Mutating a minibinder against a Rhizobacter chagasin-domain protein

The target is a proteinase inhibitor I42 chagasin domain-containing protein from an unclassified Rhizobacter, possibly just one domain of it.

Target sequence: MTIISRAWRPLALCVPFVLLAACASGDKPKLPVAPATVEAPGKSAVTVTSANDGARVVVAQAQELRVELPNSAWSIAQNFEWSVVDLGPGVLVPTGSRFERTARDVNPLESDGTTVFRFRPQAPGAVTLKLALRRPHRLDAPLQAVSFDVTVK

Starting minibinder: SDRRELRRRYLARLREIFEDPEDAEAFADFVEELIDETEEEEGEEVTEVAIASRNGSVGVVLFHENNVLARAVFTPEQVEEIVEEFKQ

Co-folded model of the target and the binder:
């Protein structure tokens, strides 16, 4: 006996579009745009922000990598903080982090400060650096996450 | 004084959030009490206040320079209670 409550819903009217997309020629996965590359030849540091999420980052042995991530008053009030989620082995060494208040006359509604993470090259290689805006001691989904494909030359 | 200038700044922000200027003033009086309590408990001067709002909730962050001294989020119900209490 087939159960009518099988939840055959109006979404079944959308099934033909899904099937058409699943038929391979009309469904594109997330289409790639070539990742932007960030580098700063001749400077003491390479700096990336949340606008550089997903970028390739090229860092020379003598350079510092700085990751500058904004945090809004709203998220700070809710106890959200940036933290390193994944660094990878042997290529970068974290050298510290600091929260820096934004000057009041620089759009306080969008960002009230920036957490600056610093890394020093340890060896040539490539790693994926991941950071997330989370509450400490919570396993909740992050409010925001960023990732950088870092190559140390 | 530094406190009067500080209040001017966060009150201006509250006036952007609250439709009724009297509600903004009442909430600013509450924030001033939060500042006083925080300075007493932490032993540090509050040098900056950040105010944010979403969906009727209000977030408040109190700073000494770059350091967060205290933070809280008030629900719409709590905001209403605060405003009612601080209006004479």
């Amino acid at each position: 006996m087939t159960i009518i409550s099988r939840a055959w819903r109006p979404l079944a009217l959308c099934v033909p579009f899904v099937l058409l997309a699943a038929c391979a020629s009309g469904d594109k996965p997330k289409l790639p745009v070539a990742p932007a590359t960030v580098e700063a030849p001749g400077k003491s540091a390479v700096t990336v922000t949340s606008a550089n999420d997903g970028a390739r980052v090229v860092v020379a042995q003598a350079q510092e990598l700085r990751v500058e991530l904004p945090n809004s008053a709203w998220s700070i009030a809710q106890n959200f903080e940036w933290s390193v989620v994944d660094l990878g082995p042997g290529v970068l060494v974290p050298t510290g982090s600091r929260f820096e208040r934004t000057a009041r006359d620089v759009n306080p509604l969008e960002s009230d400060g920036t957490t600056v993470f610093r890394f020093r090259p340890q060896a040539p290689g490539a790693v994926t650096l991941k950071l997330a805006l989370r509450r400490p001691h919570r396993l909740d989904a992050p409010l925001q996450a960023v990732s950088f494909d870092v190559t140390v030359k | 004084s530094d406190r009067r200038e500080l209040r001017r700044r966060y009150l201006a922000r509250l006036r952007e959030i609250f439709e009724d200027p009297e509600d903004a003033e009442a909430f600013a009086d509450f924030v001033e009490e939060l500042i006083d309590e925080t300075e007493e408990e932490e032993g540090e001067e509050v040098t900056e206040v950040a105010i944010a709002s979403r969906n009727g909730s209000v977030g408040v962050v109190l700073f000494h320079e770059n350091n967060v001294l205290a933070r809280a989020v008030f629900t719409p119900e709590q905001v209403e209670e605060i405003v009612e209490e601080f209006k004479q």

All structures and effects on binding described here come from computer prediction, not from laboratory measurement.

The first design makes the mutation Phe63Tyr on the binder's second strand, where the phenylalanine rests against the target's Phe99 and Arg101. The call for Phe63Tyr is much better predicted binding. Tyrosine keeps both contacts and adds a hydrogen bond to the target's Asp112. Since the two side chains differ only by a hydroxyl, the gain probably comes from offering that carboxylate a donor while preserving the ring. This design becomes the parent, the best so far, on which further mutations are made.

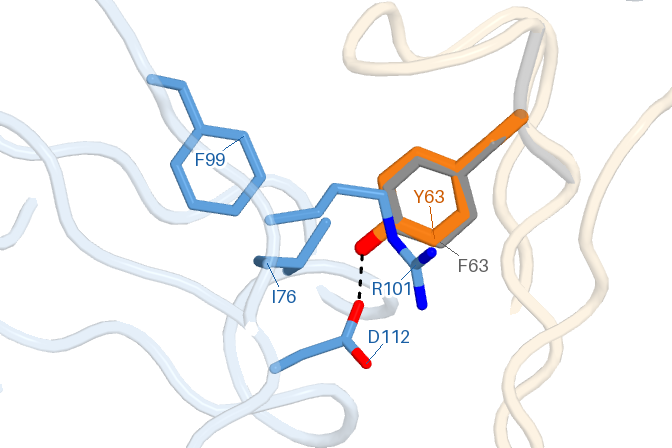
Phe63Tyr near the target's Ile76, Phe99, Arg101 and Asp112, with the old side chain in gray, the new one in orange and target residues in blue. These views use one predicted model apiece and draw its polar contacts as dashes; a bond that most other predictions lack is treated as absent in the text.

Next comes Glu37Ile/Ser57Ile/Ala70Leu. Glu37, on the binder's second helix, has no lasting contact with the target. Ser57, on the second strand, lies against the target's Trp74, and Ala70, on the third, grazes its Thr2 and Ile4. With these mutations in place, the binder is predicted to bind far worse, and no reliable complex emerges. Bulkier side chains at 57 or 70 may crowd the interface, but the three effects cannot be separated. The parent stays.

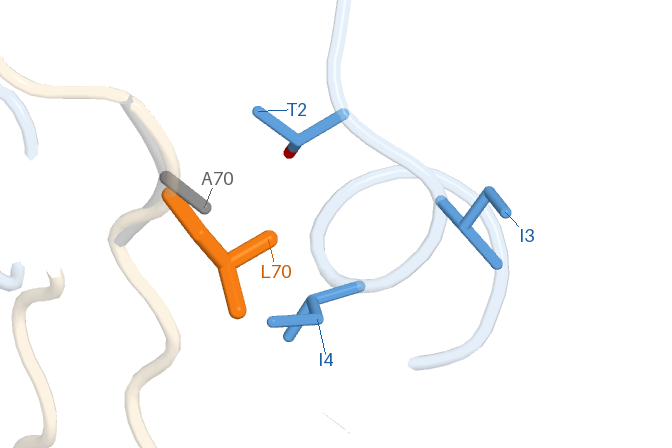
Ala70Leu overlaid on the parent's pose, beside the target's Thr2, Ile3 and Ile4.

In the parent, Glu48 on the binder's first strand leans on the target's Arg101 and forms a salt bridge with its Arg104, while Thr75, in a binder loop, has no regular partner. Predicted affinity following Glu48Asp/Thr75Glu turns out higher. The binder repositions and Asp48 forms a salt bridge with Arg101, while Glu75 makes no persistent contact. The shorter acid may suit Arg101 better, although the added charge at 75 could also contribute. Both mutations pass into the new parent.

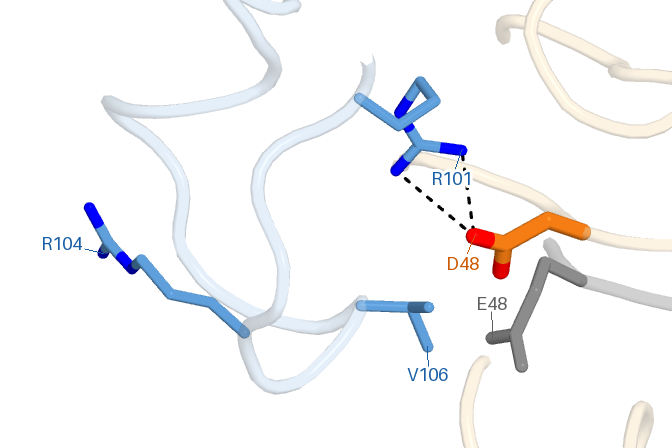
Glu48Asp with the target's Arg101, Arg104 and Val106.

Tyr10Leu/Ala52Leu changes a tyrosine on the binder's first helix that stays clear of the target, and a first-strand alanine that sits against the target's Ala73 and Trp74. Swapping in the two leucines leaves a much weaker predicted binder. Leu52 keeps the same neighbors and Leu10 brushes the target's Leu109, but the binder moves. Its Ser57 leaves Trp74, and its Arg71 loses a hydrogen bond to the backbone of the target's Ile76. New salt bridges, from the binder's Arg13 and Asp48 to the target's Glu110 and Arg104 respectively, do not compensate. Leucine at 52 may wedge the surfaces apart, or losing Tyr10 may disturb the fold. Neither mutation is kept.

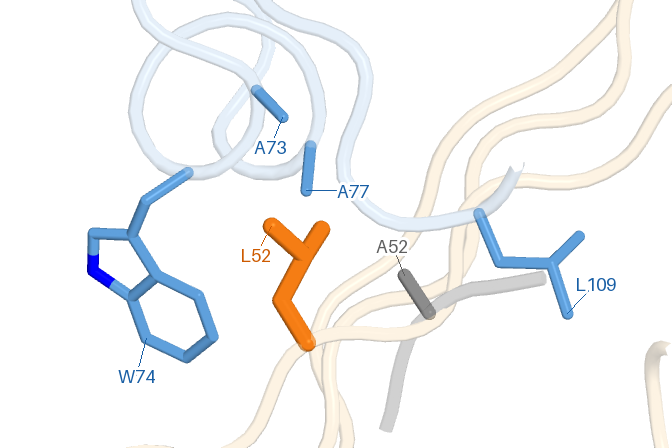
Ala52Leu among the target's Ala73, Trp74, Ala77 and Leu109.

Tyr63Lys/Glu85Trp replaces the tyrosine that touches the target's Arg101 and hydrogen-bonds to its Asp112, along with a glutamate on the binder's third helix that has no stable contact. Modelled binding after this pair deteriorates sharply, with no dependable placement of the binder. Lysine could in principle pair with Asp112, but it lacks the ring and brings positive charge close to Arg101. That is a plausible cause, though Trp85 may share the blame. The parent is unchanged.

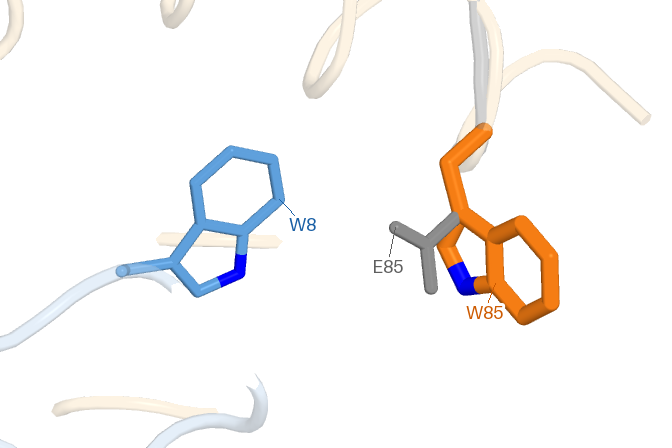
Glu85Trp overlaid on the parent's pose, near the target's Trp8.

The next design is Arg54Tyr/Ala72Val. The binder's first-strand Arg54 lies against the target's Trp74, and its third-strand Ala72 just reaches the target's Ala77. The call is far worse predicted binding. Both new residues keep the old partners, and Asp48 even adds close contact with the target's Arg101 as the binder moves. The contacts do not explain this loss, and the design is set aside.

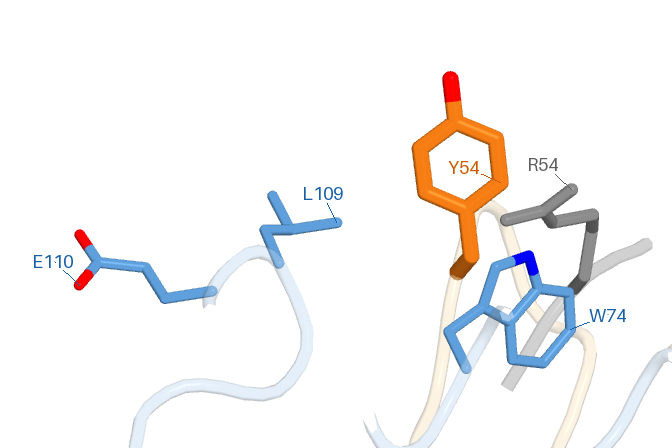
Arg54Tyr with the target's Trp74, Leu109 and Glu110.

Glu42Tyr/Asp48Phe/Ala50Val alters a second-helix glutamate without a target partner, the aspartate paired with the target's Arg101, and a first-strand alanine that skims the target's Ala73 and Asp112. With all three in place, the binder is expected to bind much worse. Phe48 lies against the target's Arg101 and Leu109, Val50 grazes Ala73 and Leu109, and Tyr42 finds no partner. The binder shifts, and its Arg13 loses contact with Leu109. Trading a salt bridge for hydrophobic bulk seems a likely cost, though it is not isolated here. The parent stands.

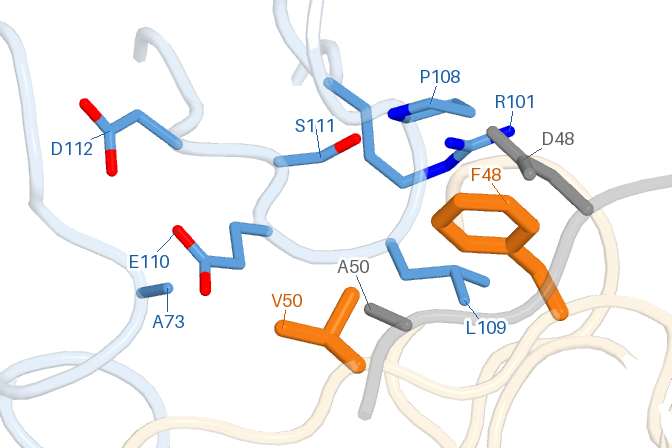
Asp48Phe and Ala50Val near the target's Ala73, Arg101 and Pro108 through Asp112.

Tyr63Phe/Asn66Gly/Arg71His changes three of the binder's hydrogen-bonding residues. Tyr63 bonds to the target's Asp112, and Asn66, in a loop, lies along Glu100 and Arg101 and bonds to the latter's backbone. Arg71, on the third strand, touches the target's Ile76, Ala77 and Asn79, bonding to Asn79 and the Ile76 backbone. Predicted affinity following these mutations turns out far lower, and the complex cannot be modelled with confidence. Phenylalanine and glycine lack the side-chain groups for such bonds, and histidine may present its donors differently, so several anchors probably fail together. None of this is carried forward.

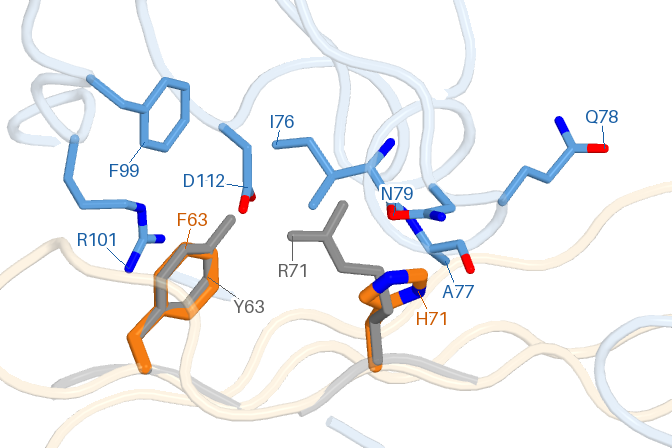
Arg71His and Tyr63Phe overlaid on the parent's pose, with the target's Ile76 through Asn79, Phe99, Arg101 and Asp112.

Thr38Lys/Leu69Tyr involves the binder's second helix and third strand, at positions with no consistent target contact. Swapping them in leaves a binder predicted to be about as good as the parent. Neither new side chain engages the target, which probably explains the tolerance. As the binder resettles, its Asp48 gains a salt bridge to the target's Arg104 and its Arg13 leaves Leu109. The parent is retained.

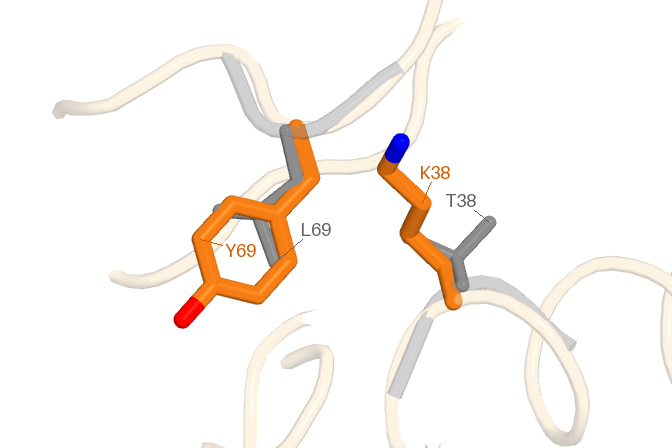
Thr38Lys and Leu69Tyr, with no target residue close enough to draw.

Leu34Ile/Val49Ala changes a second-helix leucine and a first-strand valine, neither in regular contact with the target. Modelled binding after this pair remains comparable. Ile34 lightly brushes the target's Ile4 and Trp8, Ala49 has no partner, and the binder's Arg13 again slips off Leu109 as the chains adjust. Such marginal contacts seem to count for little, and the parent stays.

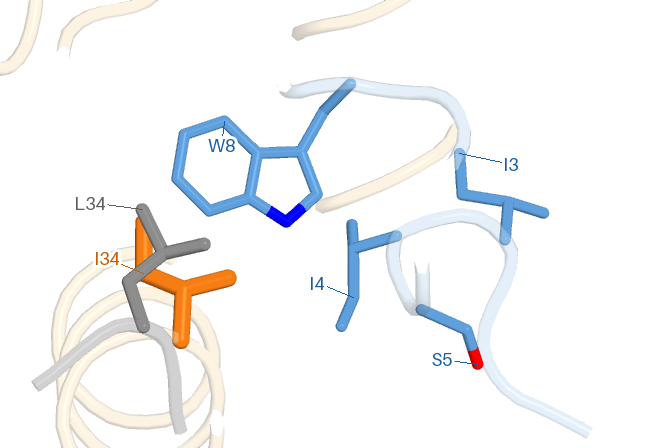
Leu34Ile beside the target's Ile3, Ile4, Ser5 and Trp8.

In Asn55Asp/Ala70Gly/Arg71Asn, the binder's loop residue Asn55 starts without a target partner, and Ala70 only skims the target's Ile3. Arg71 touches the target's Ile76, Ala77 and Asn79, with hydrogen bonds to Asn79 and the Ile76 backbone. The call is better predicted binding. Asn71 keeps both hydrogen bonds and the Ala77 contact, while Asp55 and Gly70 make no lasting contacts. The binder moves, and its Arg13 gives up Leu109. A short amide may make the same bonds with less flexibility to lose than arginine, but the credit belongs to the set. All three mutations enter the new parent.

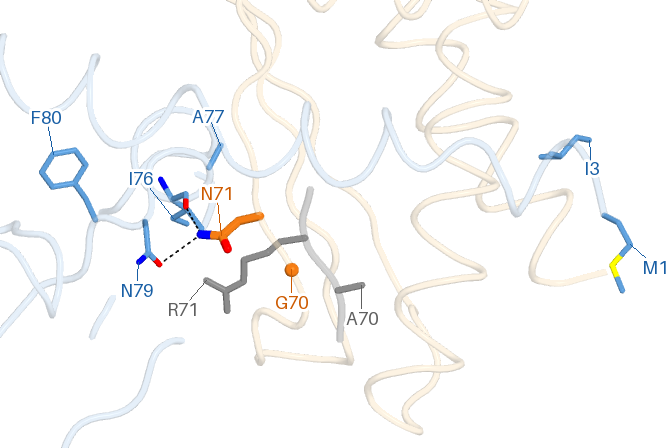
Arg71Asn and Ala70Gly with the target's Met1, Ile3, Ile76, Ala77, Asn79 and Phe80.

Gly59Ala/Tyr63Phe lies wholly on the binder's second strand. Gly59 is in slight contact with the target's Trp74 and Ala77, while Tyr63 rests on Phe99 and Arg101 and bonds to Asp112. With this pair in place, the binder is predicted to bind far worse. Phe63 still meets Phe99 and Arg101 but loses Asp112, and Ala59 presses against Trp74. In the altered arrangement, the binder's Arg54 pairs with the target's Glu110, Asn71 bonds to the Ala77 backbone, and Val61 takes over Ala73 from Ala52. Given the first design, the missing hydroxyl likely outweighs these gains, although the added methyl at 59 may hurt too. The parent is kept.

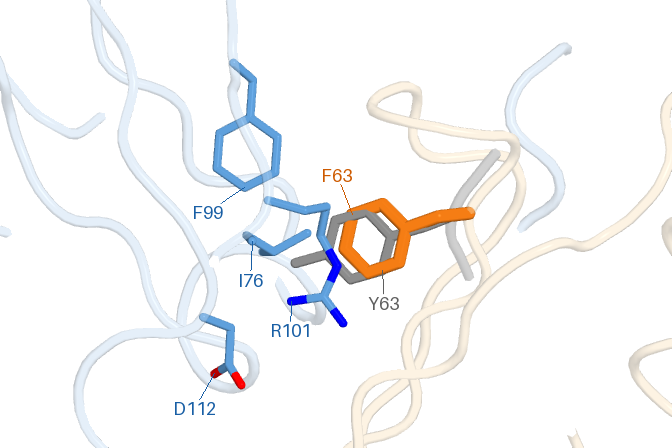
Tyr63Phe with the target's Ile76, Phe99, Arg101 and Asp112.

Arg54Leu/Val61Ser/Tyr63Arg replaces the binder's arginine against the target's Trp74, its second-strand valine against Ile76 and Ala77, and its tyrosine bonded to Asp112. Predicted affinity following these changes turns out much lower, with no trustworthy model of the complex. Serine puts a polar group on a hydrophobic patch, and arginine at 63, like lysine earlier, may be repelled by Arg101. Leu54 could also contribute. The design is dropped.

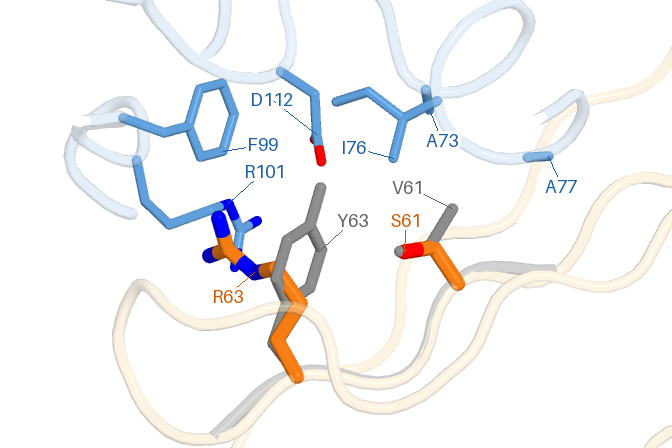
Tyr63Arg and Val61Ser overlaid on the parent's pose, with the target's Ala73, Ile76, Ala77, Phe99, Arg101 and Asp112.

Asp48Glu/Tyr63Phe/Glu75Thr restores three starting residues. In the parent, Asp48 pairs with the target's Arg101, Tyr63 bonds to Asp112, and Glu75 grazes Pro16. Swapping the originals back leaves a far weaker predicted binder. In the shifted complex, Glu48 touches Arg101 without a salt bridge, Phe63 keeps Phe99 and Arg101 but not Asp112, and Thr75 has no partner. Losing both polar links probably explains the drop, in agreement with the earlier gains. The parent stays.

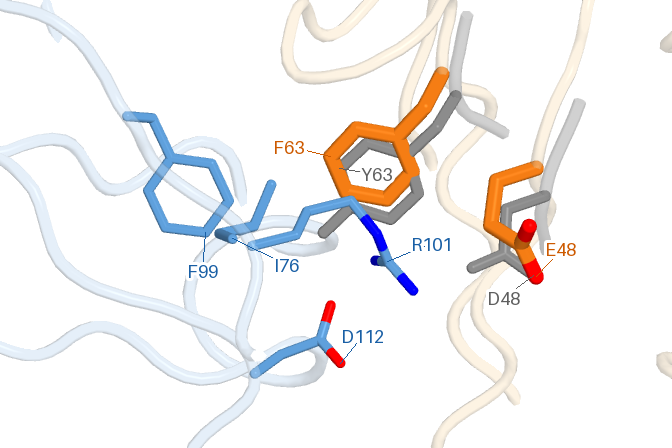
Tyr63Phe and Asp48Glu with the target's Ile76, Phe99, Arg101 and Asp112.

Ala50Lys/Asn71Met changes the binder's alanine that skims the target's Ala73 and Asp112, and its asparagine that touches Ala77 and bonds to Asn79 and the Ile76 backbone. Modelled binding after this pair deteriorates greatly, and the binder cannot be placed reliably. Methionine's side chain cannot replace those hydrogen bonds, and lysine may be too large for position 50; either could be responsible. The mutations are discarded.

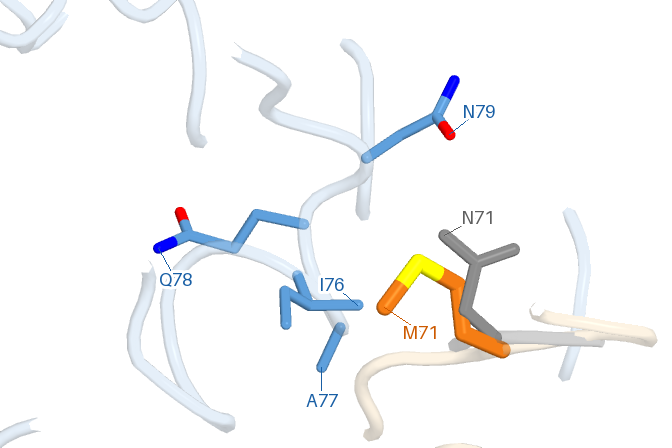
Asn71Met overlaid on the parent's pose, with the target's Ile76, Ala77, Gln78 and Asn79.

The best design overall is therefore the parent carrying Glu48Asp/Asn55Asp/Phe63Tyr/Ala70Gly/Arg71Asn/Thr75Glu. It has a confidently modelled interface and is predicted to bind far better than the starting design.

Final sequence: SDRRELRRRYLARLREIFEDPEDAEAFADFVEELIDETEEEEGEEVTDVAIASRDGSVGVVLYHENNVLGNAVFEPEQVEEIVEEFKQ

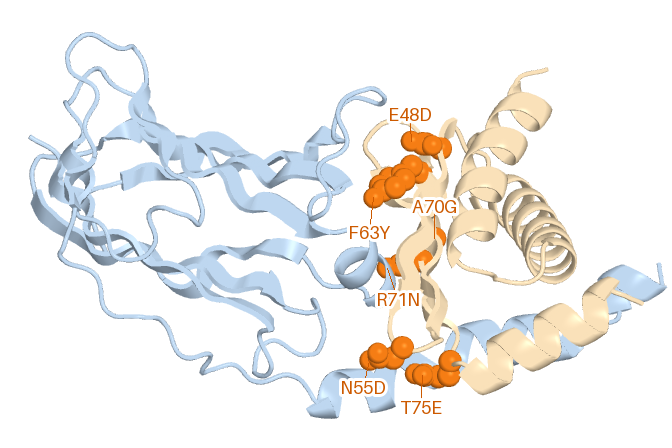
The whole final complex, with the target in pale blue, the binder in pale orange and side chains that differ from the start as orange spheres.

The predictions favor a binder that engages two parts of this target. At the strand residues Phe99, Arg101 and Asp112, the clearest preference is for tyrosine at binder position 63, supplying both a ring and a hydrogen-bond donor. Aspartate at 48 pairs with Arg101, and the binder's Asn66 bonds to that arginine's backbone. Along the target's helix from Ala73 to Gln78, the favored design uses the compact Ala52, Ser57, Gly59, Val61 and Val73, with Arg54 against Trp74. Position 71 appears to need a polar side chain that can bond to both the Ile76 backbone and Asn79, as asparagine and arginine do.

The predictions argue against phenylalanine or a positive charge at 63, hydrophobic replacements at 48 or 71, and added bulk at 50, 52, 57 or 59, though most of these warnings rest on combined mutations. The binder's Arg9 also lies against the target's Arg104, a like-charge pairing that remains untested. Above all, the predictions favor preserving the close fit and the polar links to Asp112, Arg101, Ile76 and Asn79 over collecting extra contacts around the edge.